# Substitutions in a minibinder against a RelE/ParE family toxin

The target is a type II toxin-antitoxin system RelE/ParE family toxin from Flavobacteriales: MPFKIIWTSKSFEDISNIHYYLSEKFSLETANKIIDEIYKAPKTISFLEQFQVDEYRKDCRRIIIRNYKILYHSIENEIYIVRVFNTFQHPIKSL

The starting design is a minibinder of 65 residues: QSEEELEISLGGGFSIVLPIDAIDSGNLDGVYFRSDPKSSTSIFMKALRLWIKLKKLAKKKKKKN

The two are predicted to dock like this:
């Protein structure tokens, strides 16, 4: 039972920065592949408690895909993607 | 209420939602994107490019205001 997914402007900015970084450091093909995986990851949510509460953002749950963390919460059965970041760079940045 | 929103379809089950005053004010804080479960990554990438353009336009509007 898929949820409606809402992407905040901050999450869009996060993802655009990731795509640019991967395009520059590796390739456009790699950047597109990884963005595809990030985009599809929230679509696997089938119930609200499926993923663990984040250690730092206690109001959010998190999906881990590769070295990326996707922070989300729900409001009235809709999923809001609030942040996407690389866990190796700044794990406290989610604060 | 004065907090009315515009929802504009980008096609492919993807839309952008903006506060009605966002364009004139240059304030994009309330902007978000809505995706259907079946929407593709290709339309998502188009939305990312649109977001980059909107940010540039909003920056110009804030300097004028």
């Amino acid at each position: 039972m898929p949820f409606k997914i809402i992407w905040t402007s901050k999450s869009f900015e996060d993802i655009s920065n990731i795509h640019y970084y991967l395009s520059e450091k590796f390739s456009l093909e790699t950047a597109n592949k990884i963005i595809d995986e990030i985009y599809k990851a929230p679509k696997t949510i089938s119930f609200l408690e499926q993923f663990q509460v984040d250690e730092y953002r206690k109001d959010c749950r998190r999906i881990i895909i590769r070295n990326y963390k996707i922070l989300y919460h729900s409001i009235e059965n809709e999923i809001y993607i609030v942040r996407v970041f690389n866990t190796f760079q700044h794990p406290i940045k989610s604060l | 209420q004065s907090e009315e929103e515009l929802e504009i379809s980008l096609g492919g089950g993807f839309s952008i939602v903006l506060p009605i005053d966002a364009i004139d004010s240059g304030n994009l804080d309330g902007v978000y994107f809505r995706s259907d479960p079946k929407s593709s990554t290709s339309i998502f990438m188009k939305a990312l490019r649109l977001w980059i353009k909107l940010k540039k336009l909003a920056k110009k509007k804030k300097k004028k205001n």

The site combines a target strand, including I5, I6 and W7, with a helical surface bearing F12, I15, I35 and Y39 and the charged residues E13, D36 and K43. The binder's third strand pairs with the target strand, and a loop leads from there into its second helix, which lies against the helical surface.

All structures and effects on binding described here come from computation rather than experiment. Each candidate carries substitutions in the binder and is compared with the baseline, the best design so far, from which it is made.

## F to W at position 33, S to Q at position 40

Binder F33 pairs its backbone with target W7 and packs against F12, while binder loop residue S40 grazes target Y39. With both substitutions, the modelled interface is essentially unchanged, and the baseline stays. W33 keeps the pairing and spreads over target W7, T8, S9 and F12, while Q40 remains peripheral. There appears to be room for a larger ring, without evident benefit.

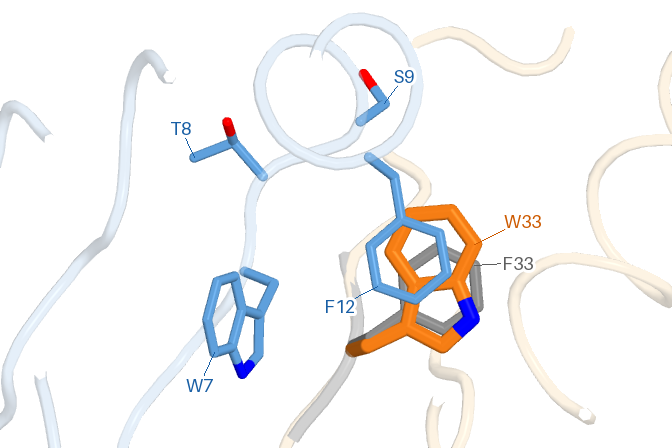
F to W at position 33, with the old side chain in gray, the new one in orange and target W7, T8, S9 and F12 in blue. Each close-up shows one of several predicted models, with close polar atoms joined by dashes; some don't hold up in repeat predictions, and the text doesn't count them.

## Y to W at position 32, S to W at position 35

In the binder's third strand, Y32 rests on target I6. Binder S35 pairs with the backbone of target I5, hydrogen-bonds to W7 and touches Y39. The modelled interface deteriorates sharply, and the candidate cannot be placed reliably. Tryptophan may be too large for the serine's niche, although neither substitution is tested alone.

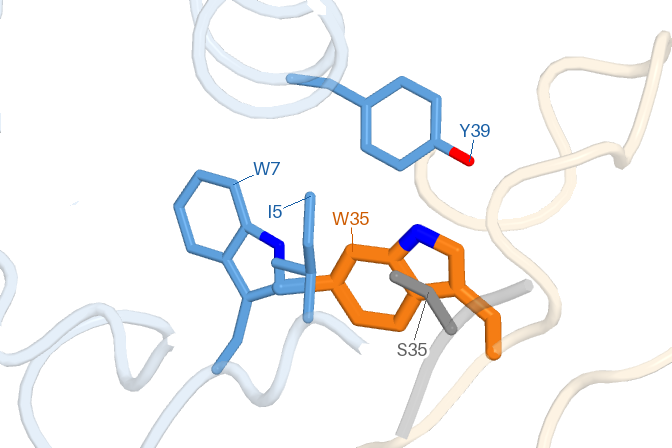
S to W at position 35, beside target I5, W7 and Y39.

## R to M at position 34, K to H at position 55

Binder strand residue R34 sits near the like charge of target K4, and K55, in the binder's second helix, forms a salt bridge with target E13. Here the modelled interface deteriorates. M34 only brushes the target strand, and H55 scarcely reaches E13. Losing the salt bridge plausibly costs more than any relief of repulsion returns.

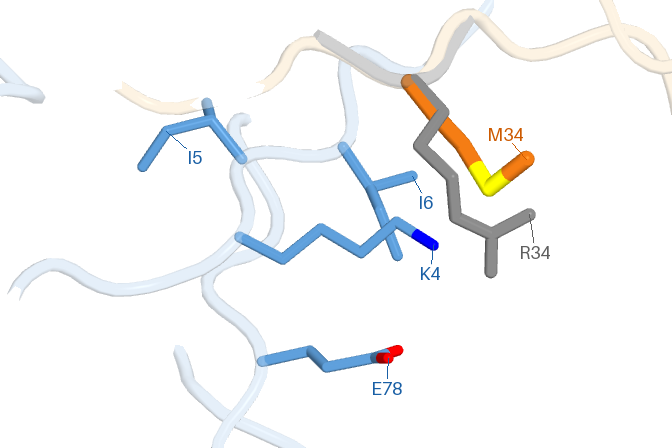
R to M at position 34, with target K4, I5, I6 and E78.

## V to Y at position 31, S to W at position 39

Both positions lie in binder loops. V31 shares a backbone hydrogen bond with target S9, and S39 hydrogen-bonds to target Y39 and, through its backbone, to K43. A large deterioration of the modelled interface follows, leaving no dependable pose. Tryptophan removes the serine hydroxyl, and either new ring might distort a loop that runs close to the target.

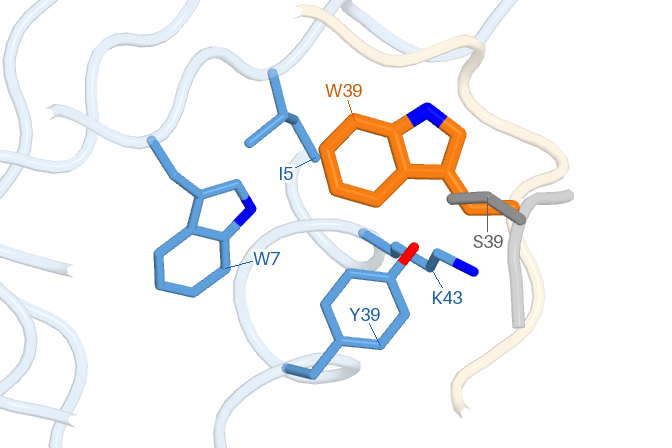
S to W at position 39, near target I5, W7, Y39 and K43.

## I to K at position 20, W to F at position 51

I20, in the binder's first helix, has no stable target contact. W51, in the second, packs against target S9 and F12 and hydrogen-bonds to E13. The modelled interface deteriorates. F51 touches the same residues but lacks the indole NH that donates the bond, a likely cost. K20 makes no lasting contact, and binder S35 loses its bond to target W7.

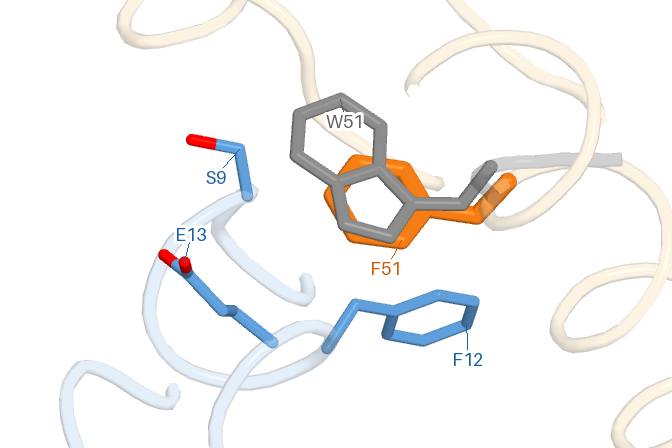
W to F at position 51, with target S9, F12 and E13.

## S to V at position 35, F to W at position 44

Binder S35 hydrogen-bonds to target W7, while F44, on the binder's second helix, nestles among target W7, F12, I15, I35 and Y39. In this candidate the modelled interface deteriorates. V35 preserves strand pairing but has no hydroxyl for W7, and W44 shifts to target H19, N32 and I35. The shift suggests that tryptophan does not fit the phenylalanine's pocket.

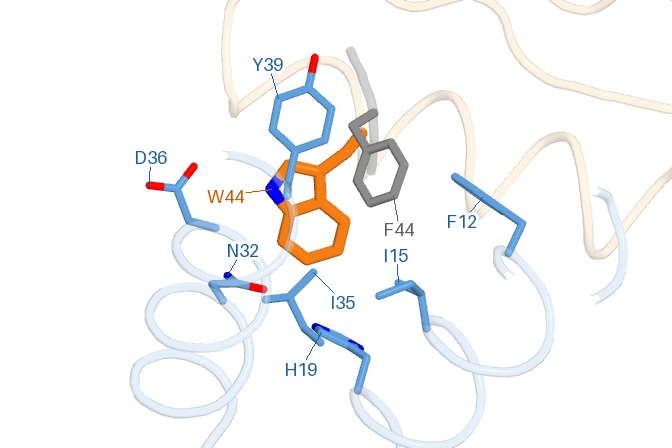
F to W at position 44, among target F12, I15, H19, N32, I35, D36 and Y39.

## L to T at position 28, P to W at position 37

In the binder's loops, L28 skims target S9, and P37 lies against target P2 with a backbone hydrogen bond to K43. The modelled interface deteriorates on replacing them. Yet W37 retains those interactions and reaches target M1, while binder T28 and D29 gain backbone bonds to S9. The contacts do not explain the result; loss of proline's rigidity is one possibility.

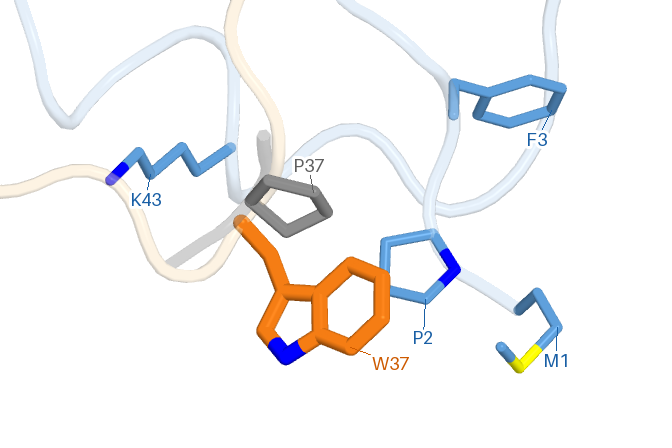
P to W at position 37, beside target M1, P2, F3 and K43.

## F to A at position 33, S to R at position 35

Binder F33 and S35 pair with the target strand and pack against target F12 and Y39, respectively. The modelled interface deteriorates severely, and no convincing arrangement of the complex emerges. Alanine probably leaves a cavity, while arginine brings a long, charged side chain to a space that may be too confined for it.

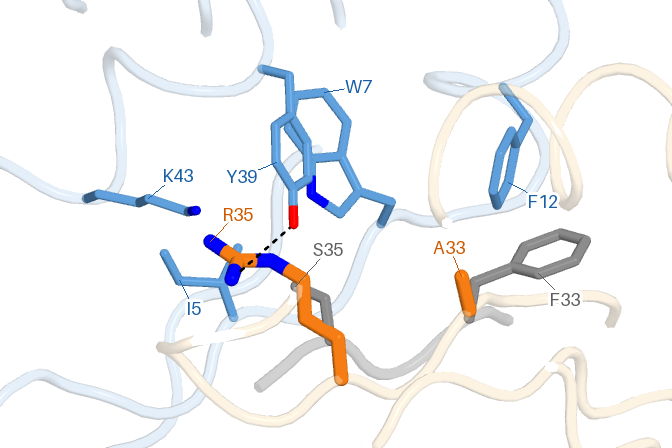
S to R at position 35 and F to A at position 33, with target I5, W7, F12, Y39 and K43.

## F to L at position 14, W to F at position 51

F14, in the binder's second strand, contacts target F12 and Y39, and binder W51 donates a hydrogen bond to target E13. This pair makes the modelled interface deteriorate. L14 only grazes Y39, and F51 again packs without the bond. The bond from binder S35 to target W7 also disappears. Either substitution could be responsible.

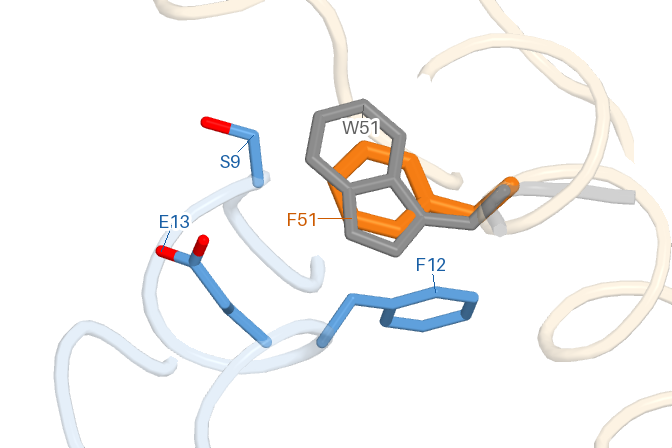
W to F at position 51, against target S9, F12 and E13.

## L to Y at position 48, K to Y at position 55

Along the binder's second helix, L48 covers target F12 and I15, and K55 pairs with the charge of target E13. The modelled interface deteriorates greatly, with the binder's placement left uncertain. Y55 cannot form a salt bridge, and Y48 may force a bulky ring and a hydroxyl into a close hydrophobic contact.

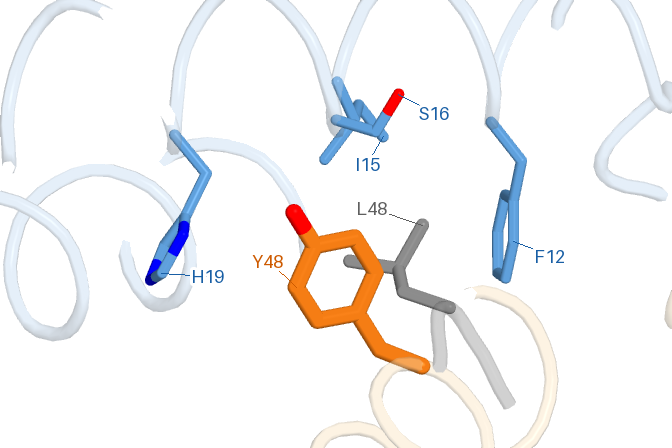
L to Y at position 48, with target F12, I15, S16 and H19.

## F to M at position 14, L to I at position 18

Both positions belong to the binder's second strand, where F14 touches target F12 and Y39 and L18 has no persistent target contact. The modelled interface improves, and both substitutions enter the baseline. M14 packs against Y39 alone, and I18 stays off the interface. Binder D29 gains a backbone bond to target S9, but that also occurs in several poorer candidates. The contacts thus offer no clear explanation, and the gain may lie in the binder's internal packing.

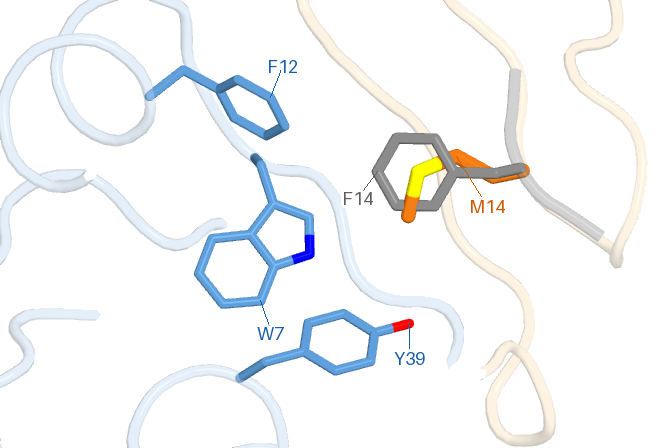
F to M at position 14, near target W7, F12 and Y39.

## M to R at position 14, L to Y at position 28

In the new baseline, binder M14 rests on target Y39, and binder L28 lightly touches target S9. The modelled interface deteriorates markedly, yielding no trustworthy pose. A charge at position 14 may be poorly tolerated beside the target's aromatic residues, though the tyrosine could also disturb its loop.

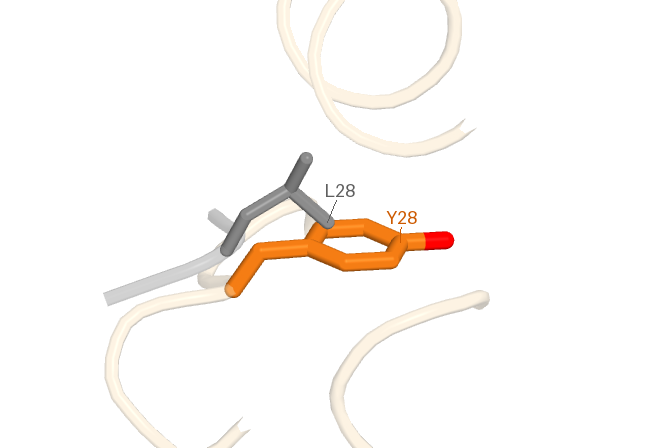
L to Y at position 28, with no target residue near enough to be drawn.

## P to A at position 37, W to F at position 51

Binder P37 meets target P2 and K43, and binder W51 meets target S9, F12 and E13. The result is a deterioration of the modelled interface. A37 keeps the proline's contacts, whereas F51 lacks the hydrogen bond to E13. The recurring pattern suggests that this bond matters, although F51 is always accompanied by another substitution.

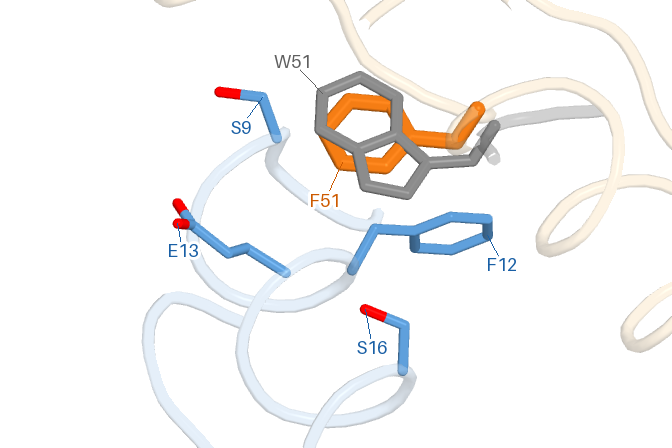
W to F at position 51, beside target S9, F12, E13 and S16.

## L to F at position 28, D to A at position 29

These binder loop neighbours both approach target S9, L28 glancingly and D29 through a backbone hydrogen bond. The modelled interface deteriorates. F28 and A29 reproduce those contacts, but binder S35 loses its bond to target W7. Nothing local accounts for the outcome, which may reflect an altered loop conformation.

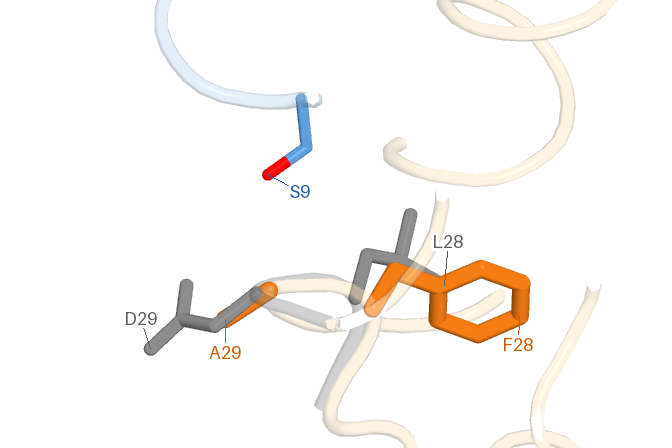
D to A at position 29 and L to F at position 28, with target S9.

## L to M at position 28, F to N at position 44

Binder L28 lies at the margin by target S9, whereas binder F44 fills the pocket of target W7, F12, I15, I35 and Y39. With these substitutions the modelled interface deteriorates. M28 remains marginal, N44 makes no steady contact, and binder S35 trades its side-chain bonds to target I5 and W7 for bonding to Y39. Small, polar asparagine probably leaves the hydrophobic pocket unfilled.

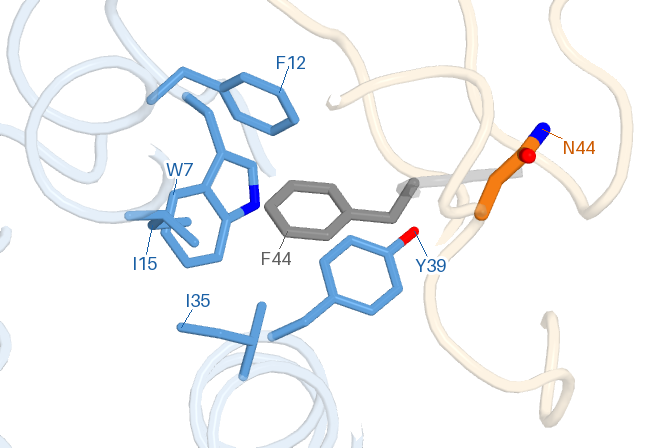
F to N at position 44, among target W7, F12, I15, I35 and Y39.

## A to L at position 47, W to Y at position 51

One helical turn apart, binder A47 and W51 both contact target F12, and W51 also engages target S9 and E13. The modelled interface deteriorates steeply. L47 still touches F12, while Y51 packs against F12 and E13 but loses S9 and the hydrogen bond. Binder S35 also loses its bond to target W7. Crowding by leucine may compound the loss of tryptophan.

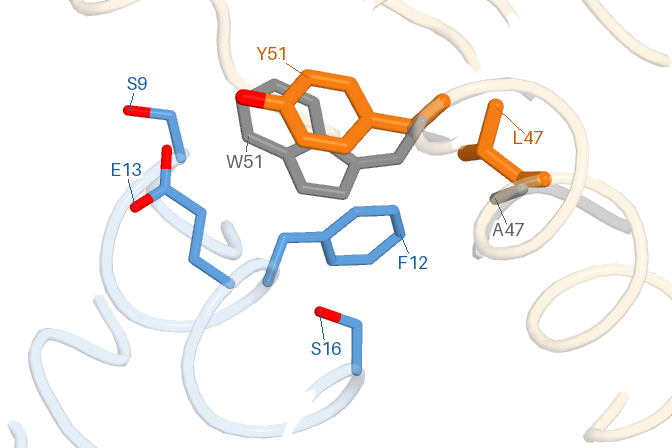
W to Y at position 51 and A to L at position 47, with target S9, F12, E13 and S16.

## S to W at position 35, D to E at position 36

In this baseline, binder S35 hydrogen-bonds to target W7 and the backbone of I5, while binder loop residue D36 has no regular partner on the target. The modelled interface deteriorates drastically, and no pose is predicted with confidence. Every candidate with a bulky residue at position 35 behaves this way, which points to crowding there more than to the conservative change next door.

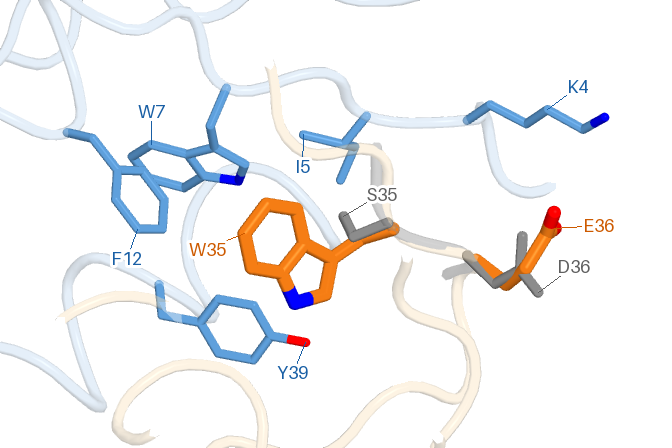
S to W at position 35 and D to E at position 36, near target K4, I5, W7, F12 and Y39.

## I to V at position 20, S to T at position 40

Binder I20 makes no consistent target contact, and binder S40 only brushes target Y39 and K43. The modelled interface improves, making this candidate the baseline. T40 forms a backbone hydrogen bond to Y39, and binder T41 now packs against that tyrosine as binder M14 ceases to. Branched threonine may steady the loop in a favorable shape, but an indirect contribution from V20, still off the interface, cannot be excluded.

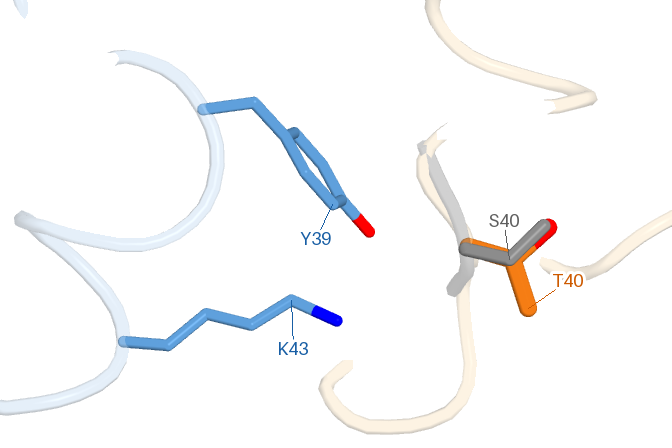
S to T at position 40, with target Y39 and K43.

## The resulting design

The best design overall is: QSEEELEISLGGGMSIVIPVDAIDSGNLDGVYFRSDPKSTTSIFMKALRLWIKLKKLAKKKKKKN

It carries F to M at position 14, L to I at position 18, I to V at position 20 and S to T at position 40. Its modelled interface is greatly improved over the start and is predicted with confidence. Binder R34, though still near target K4, here packs against target I6 and forms a salt bridge with target E78.

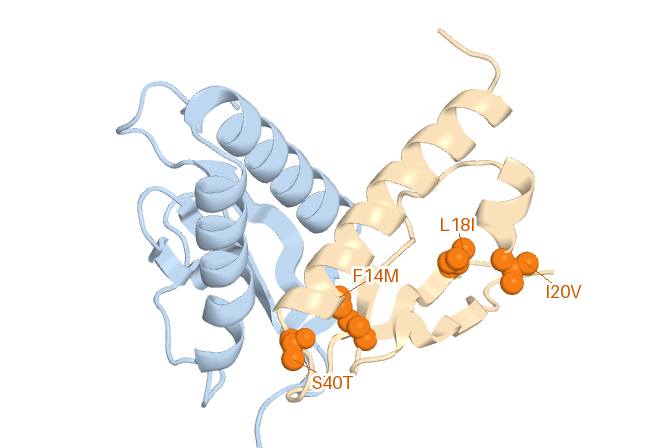
The whole final complex, with the target in pale blue, the binder in pale orange and side chains that differ from the start as orange spheres.

## What the predictions favor

The predictions favor a binder whose backbone at positions 31, 33 and 35 pairs with target S9, W7 and I5. Position 33 suits an aromatic ring, and position 35 a small, hydrogen-bonding serine. On the binder's helix, they favor phenylalanine at 44 for the hydrophobic pocket, alanine at 47 and leucine at 48 over target F12, and tryptophan at 51 with lysine at 55 to engage target E13. The connecting loop does best with proline at 37, serine at 39 and threonine at 40 and 41, running past target P2, K43, Y39 and D36.

Because the substitutions come in pairs, these preferences are inferences. The predicted gains come from modest changes at the rim of the interface or away from it. The changes to avoid are added bulk at binder positions 35, 39, 47 and 48, a charge at 14, a larger or polar residue at 44, and loss of the polar interactions with target E13.